Interviewer: A binder for this site on a bacterial NIPSNAP protein faces a mostly helical surface where aromatic and aliphatic side chains lie among acids and bases. How does it cover the greasy parts while accommodating the charges?

The target, possibly a single domain of the protein, is: MGEQGKTNIVAMWTATTPEQVDEGDRIFRSHAKWMEGHSRSGDTALLSYRISKGPRLTNPLDPSSERTGDTIFVLSEIYETPAGVTEHWRLATETWEDFPAFLDWSRDCGISTLHSGTVEHALW

The starting design, a minibinder of 67 residues, is: MSEDVRFIRENRDALLRLAERVHRERAEAGLASPAETPAEKRFALGTLYFGMRKNGFSLEEIRELIQ

Designer: It uses two helices. The first lies by the target's T93 and E94, and the second runs from V85 and T86, past W89, F99 and L103, to D104. All the structures and binding outcomes here are predictions, with no measured affinities behind them. Each trial is compared with the parent sequence, meaning the best design so far, and only a favored mutation is carried forward.

Interviewer: What comes of V to P at position 5?

Designer: The calculation strongly disfavors it. The binder's V5, in the first helix, rests against the target's E94, while the proline variant cannot be placed reliably on the target. Proline restricts the backbone, but the contacts do not show why that would be costly in this sequence.

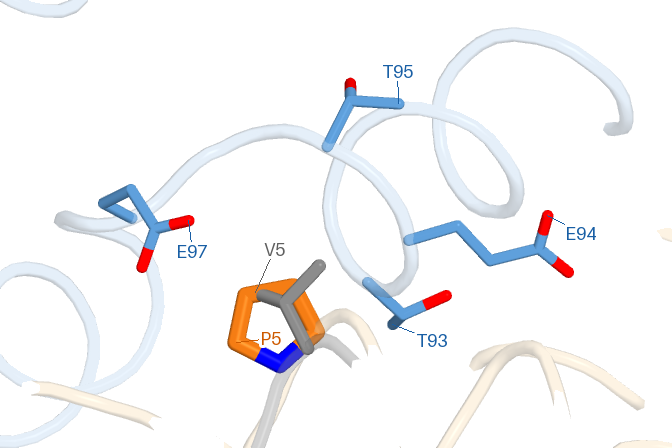
V to P at position 5 is laid onto the parent's pose near target T93, E94, T95 and E97, with the old side chain gray, the new one orange and target residues blue. Each close-up shows one of several predicted models, with close polar atoms joined by dashes; the description keeps to bonds found in a majority of the models.

Interviewer: And G to K at position 46?

Designer: That is a large predicted loss. G46, in the binder's second helix, only grazes the target's T93, F99 and L103, and with lysine no dependable complex emerges. Glycine probably lets the helix approach closely, leaving too little room for a long side chain.

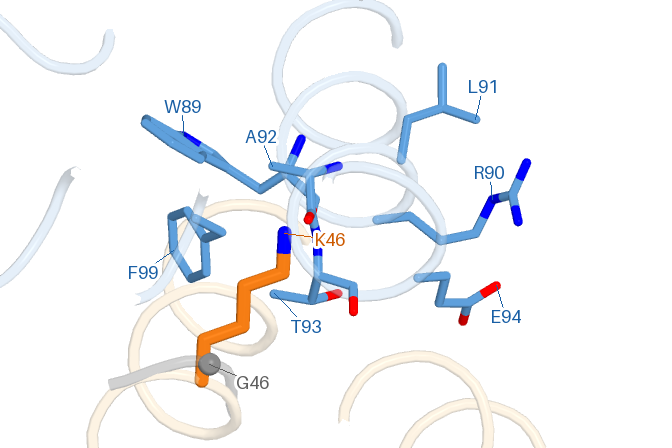
G to K at position 46 is overlaid on the parent's pose, with target residues including W89, T93 and F99.

Interviewer: How does R to E at position 9 fare?

Designer: It is predicted to be severely damaging. R9 in the first helix lies against the target's E94, and the glutamate variant has no clear binding mode. Putting an acid where a base sits beside E94 plausibly turns attraction into repulsion.

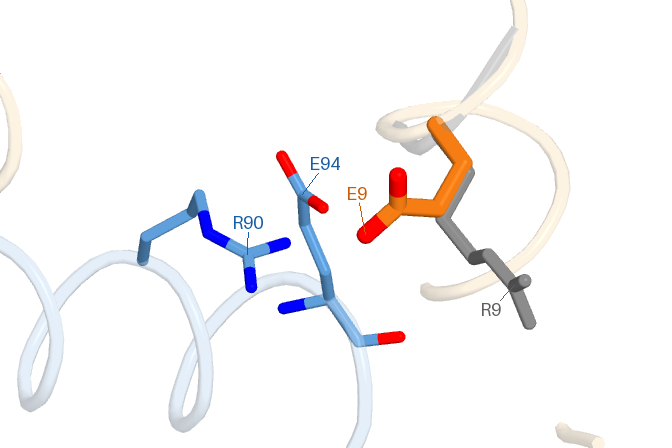
R to E at position 9 is laid onto the parent's pose beside target R90 and E94.

Interviewer: What about F to I at position 50?

Designer: It is heavily disfavored. F50 in the second helix covers the target's F99 and P100, and with isoleucine the binder's placement becomes uncertain. Both residues are hydrophobic, so the reach and flat face of the ring seem to matter.

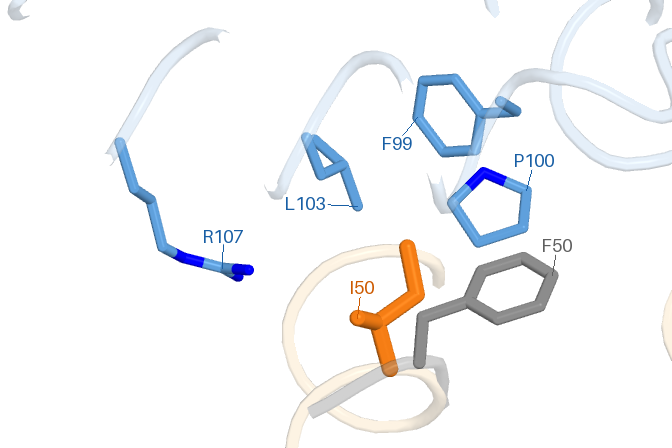
F to I at position 50 is overlaid on the parent's pose with target F99, P100, L103 and R107.

Interviewer: What happens with P to W at position 38?

Designer: A large loss is predicted. P38, early in the second helix, touches the target's T86, and the tryptophan variant gives no trustworthy arrangement. The indole may be too bulky, or proline may help shape the start of the helix.

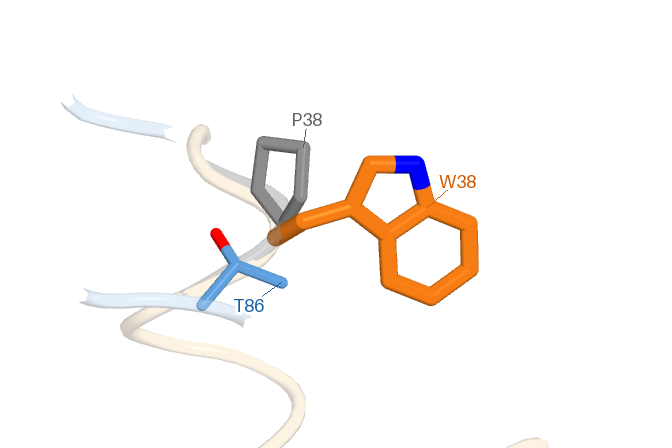
P to W at position 38 is shown with target T86.

Interviewer: And T to V at position 47?

Designer: This is predicted to be advantageous, and V47 joins the parent sequence. T47 in the second helix sits against the target's L103, whereas valine only brushes it, so closer contact does not explain the gain. Valine has a similar shape, with a methyl in place of the hydroxyl, which may suit these nonpolar surroundings because a hydroxyl is costly to strip of water.

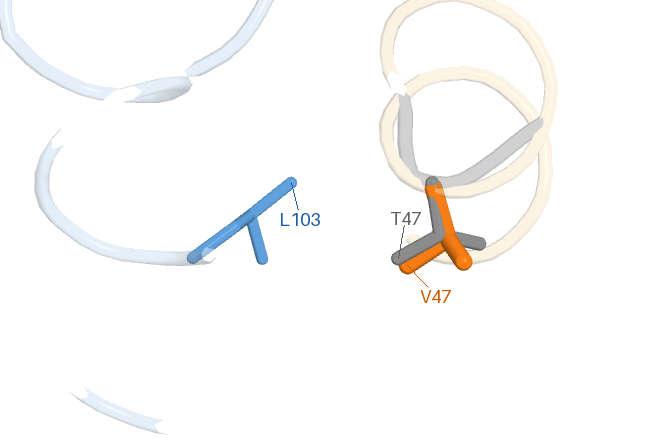
T to V at position 47 is shown beside target L103.

Interviewer: What does R to P at position 9 do?

Designer: It brings a steep predicted loss. Arginine's contact with the target's E94 gives way to a complex that cannot be modelled with confidence. Like glutamate, proline removes a positive charge near that acid, and it may also distort the first helix.

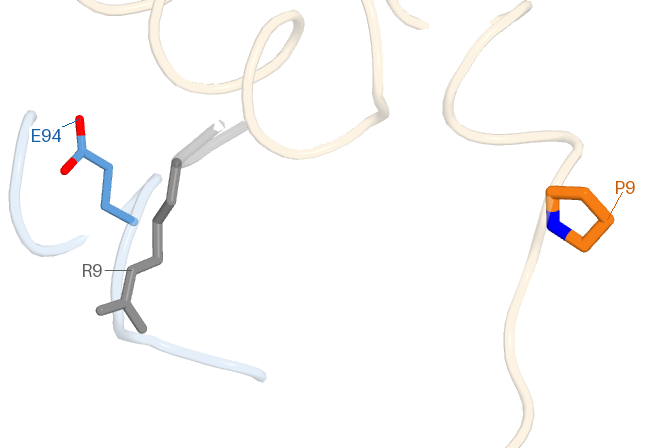
R to P at position 9 is laid onto the parent's pose next to target E94.

Interviewer: How about R to Y at position 42?

Designer: The calculation disfavors it. R42 in the second helix lies along the target's W89 and R90 and forms a salt bridge with E94. Tyrosine keeps W89 and R90 and adds T86, but gives up the bridge. Elsewhere, the binder's V47 settles against L103 and its R12 loses close packing with E94. The added contacts apparently do not repay the reduced engagement of that acid.

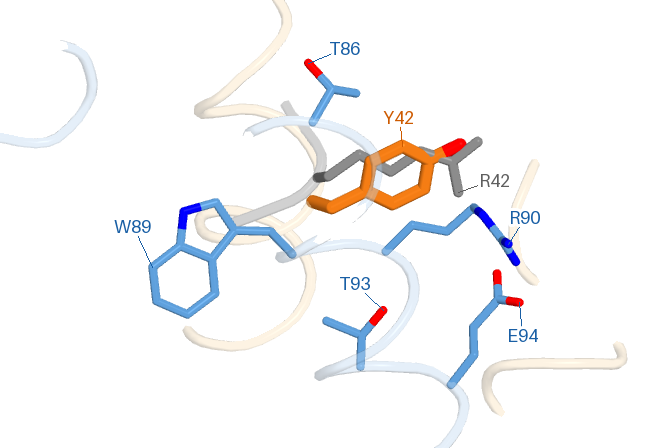
R to Y at position 42 appears with target T86, W89, R90, T93 and E94.

Interviewer: What follows from L to A at position 15?

Designer: It is predicted to be damaging. Neither residue, in the first helix, keeps a persistent contact with the target, and although the binder's V47 gains contact with L103, the interface does not explain the loss. Leucine may support the binder's own fold.

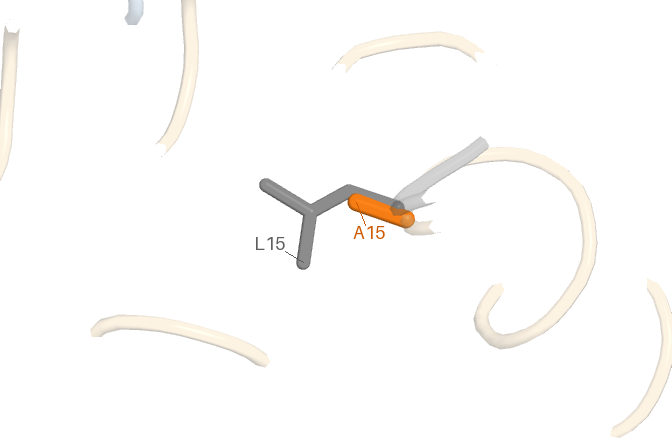
L to A at position 15 is shown with no target residue near enough to draw.

Interviewer: And G to F at position 46?

Designer: That is strongly disfavored. Glycine's glancing approach to the target's T93, F99 and L103 is replaced by no convincing binding arrangement. A hydrophobic ring and a charged lysine both fare badly here, which points to a lack of space.

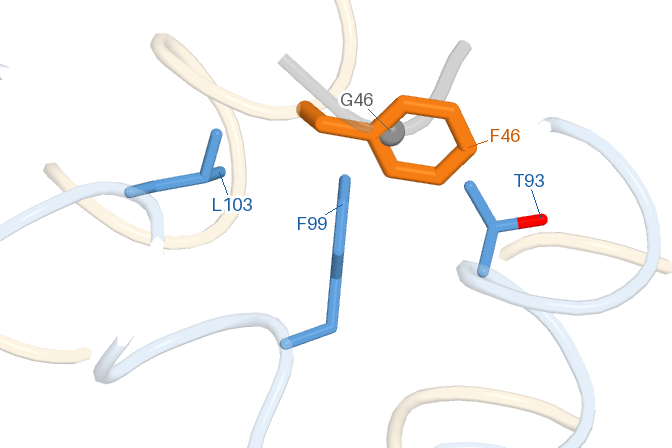
G to F at position 46 is shown among target T93, F99 and L103.

Interviewer: What is the effect of R to K at position 12?

Designer: A predicted loss. R12 in the first helix lies against the target's E94 and forms a salt bridge with it, despite the like charge of the target's R90 nearby. Lysine hardly reaches E94. Positive charge alone seems insufficient without arginine's length and broad hydrogen-bonding tip.

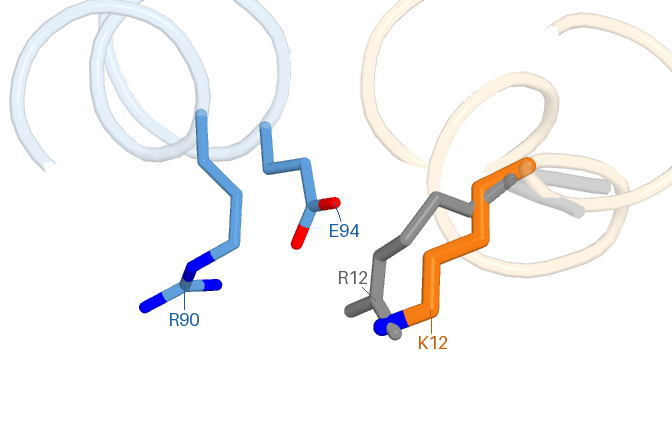
R to K at position 12 appears beside target R90 and E94.

Interviewer: What does V to P at position 5 give on the current parent sequence?

Designer: Here it is a predicted gain, and P5 is carried forward alongside V47. In this background V5 contacts the target's E94 and E97, while proline keeps only E94. The binder also loses a hydrogen bond from S2 to E97, the close packing of R12 with E94, and the salt bridge from R42 to E94, so the contacts do not account for the gain.

Proline is often accommodated near the start of a helix, but that is equally true of the earlier trial, where this mutation is strongly disfavored. The two backgrounds differ only at position 47, so a computed verdict on one sequence need not transfer even to a close relative.

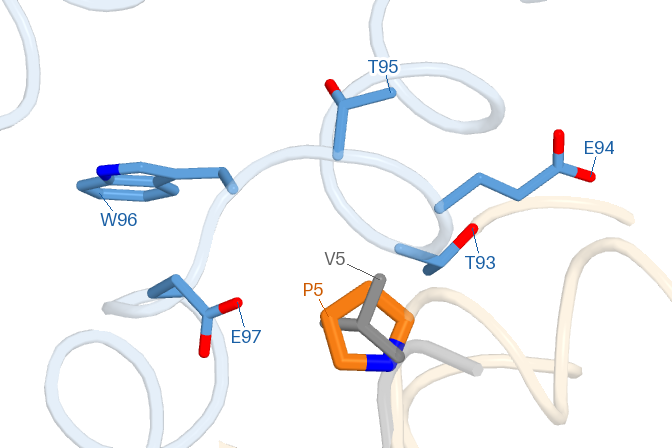
V to P at position 5 is shown with target T93, E94, T95, W96 and E97.

Interviewer: How does A to G at position 39 turn out?

Designer: It is disfavored. A39 in the second helix nestles against the target's V85 and T86 and makes a backbone hydrogen bond to T86. Glycine keeps the bond but loses the packing. The methyl group probably fills useful space, and glycine may also loosen the helix.

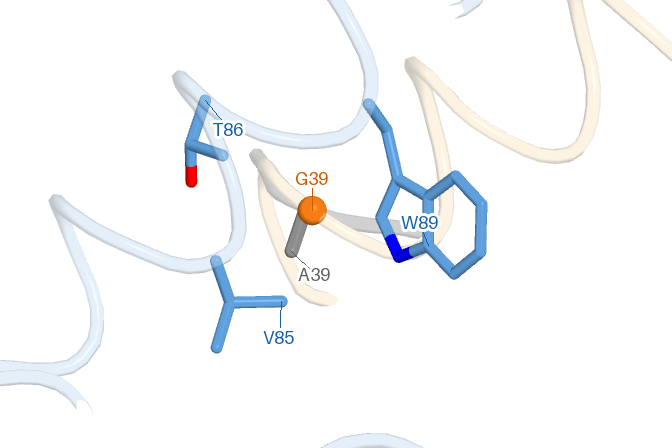
A to G at position 39 appears with target V85, T86 and W89.

Interviewer: And S to Y at position 2?

Designer: The prediction is a loss. S2, in the loop before the first helix, now only skims the target's E97, while tyrosine lies against it. The added contact does not explain the result, though a ring might shield the acid from water while offering little in return.

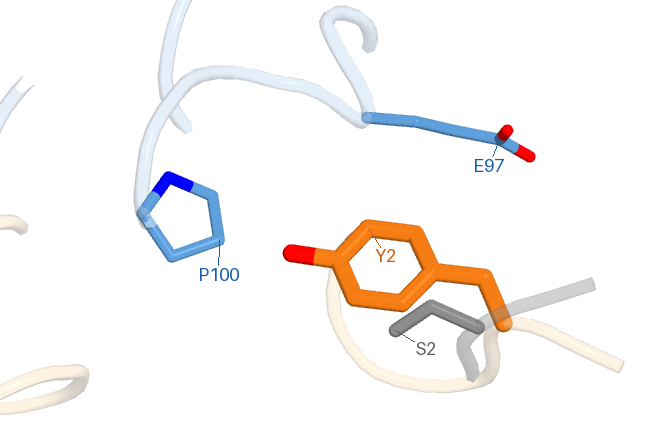
S to Y at position 2 is shown near target E97 and P100.

Interviewer: What about F to D at position 43?

Designer: It is predicted to be highly damaging. F43 in the second helix fits among the target's W89, F99, L103 and H115, and the aspartate variant finds no reliable seat. A short, charged side chain would probably leave this largely hydrophobic patch unfilled and be costly to bury.

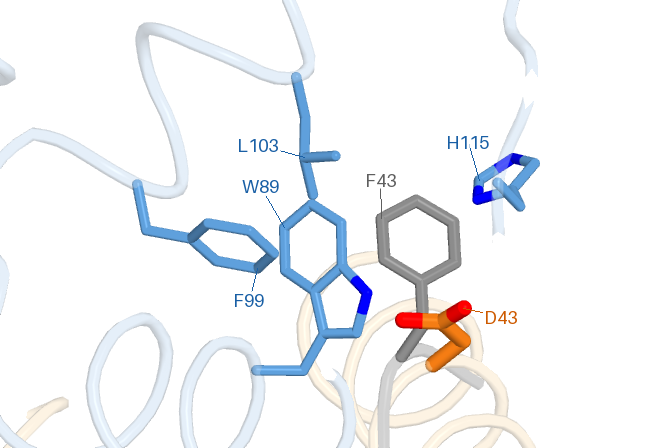
F to D at position 43 is laid onto the parent's pose among target W89, F99, L103 and H115.

Interviewer: What comes of R to D at position 12?

Designer: The calculation disfavors this mutation. Arginine's salt bridge with the target's E94 disappears, and aspartate puts a negative charge beside that acid. It also removes the like-charge pairing with the target's R90, but, as with lysine, failing to engage E94 appears to be what counts.

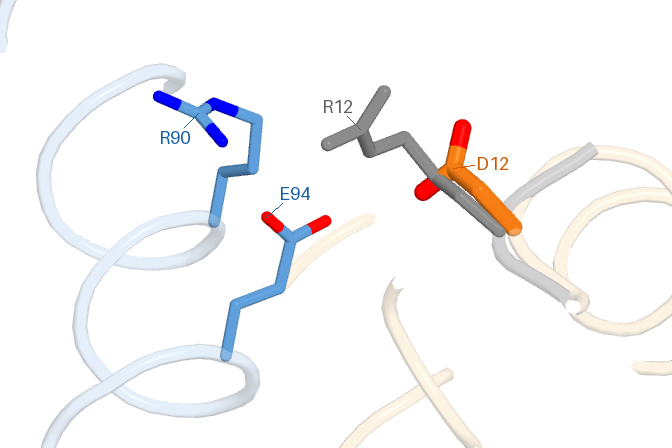
R to D at position 12 is shown with target R90 and E94.

Interviewer: And F to N at position 43?

Designer: A large predicted loss results. Without the ring against the target's W89, F99, L103 and H115, the binder's position is again unresolved. Asparagine is neutral, so the problem it shares with aspartate is likely the exchange of a large nonpolar surface for a small polar one.

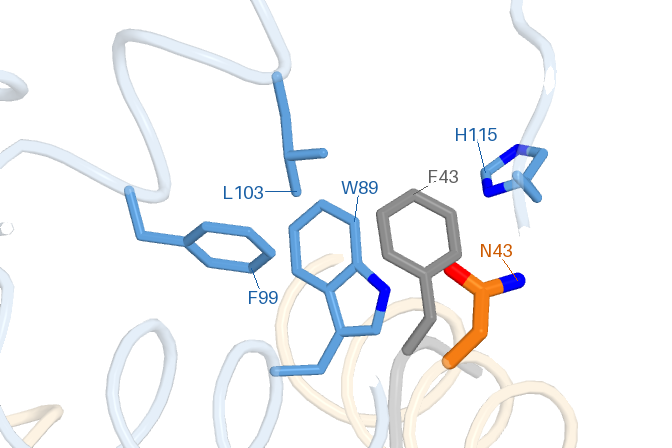
F to N at position 43 is overlaid on the parent's pose with target W89, F99, L103 and H115.

Interviewer: How does I to T at position 8 fare?

Designer: It is sharply disfavored. I8 in the first helix presses against the target's T93, and the threonine variant yields no credible complex. Threonine keeps the branching but is shorter and more polar, which suggests that this position needs nonpolar bulk.

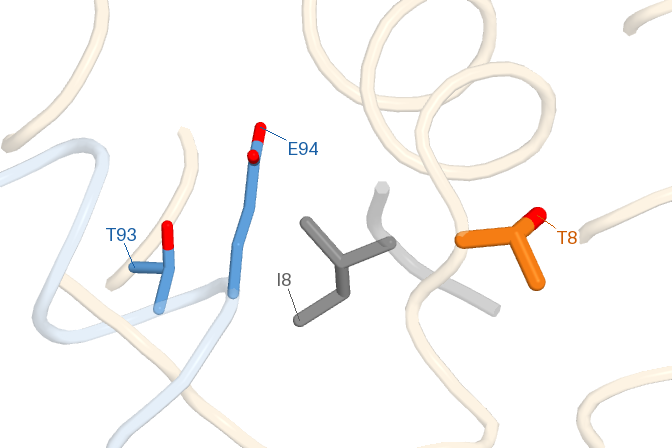
I to T at position 8 is laid onto the parent's pose beside target T93 and E94.

Interviewer: Which design is best overall?

Designer: The one combining T to V at position 47 with V to P at position 5. It shows a large predicted gain over the start, and its interface is modelled with confidence.

Its sequence is: MSEDPRFIRENRDALLRLAERVHRERAEAGLASPAETPAEKRFALGVLYFGMRKNGFSLEEIRELIQ

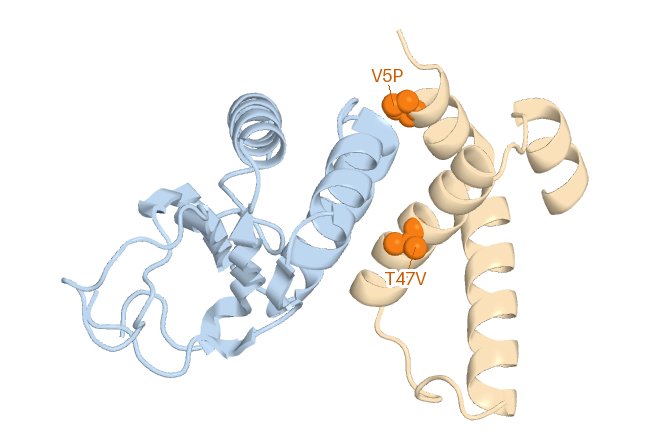
The whole final complex shows the target in pale blue and the binder in pale orange, with side chains that differ from the start as orange spheres.

Interviewer: So what does this target want from a binder?

Designer: The predictions favor a second helix carrying aromatic rings, with F43 among the target's W89, F99, L103 and H115, and F50 over F99 and P100. Around these they favor compact residues: P38 and A39 by the target's T86, glycine at 46, and valine over threonine at 47. On the first helix they favor nonpolar I8 against the target's T93, and arginines at 9 and 12 facing E94. Arginine is also preferred to tyrosine at 42, along the target's W89 and R90. The binder's K54 forms a modelled salt bridge with D104, though no trial tests it, and P5 is favored only in the background containing V47.

The calculations argue against bulk at 2, 38 or 46, small polar residues at 8 or 43, isoleucine at 50, and trimming A39 or L15. Near the target's E94, they disfavor acids at 9 or 12, proline at 9, and even lysine at 12.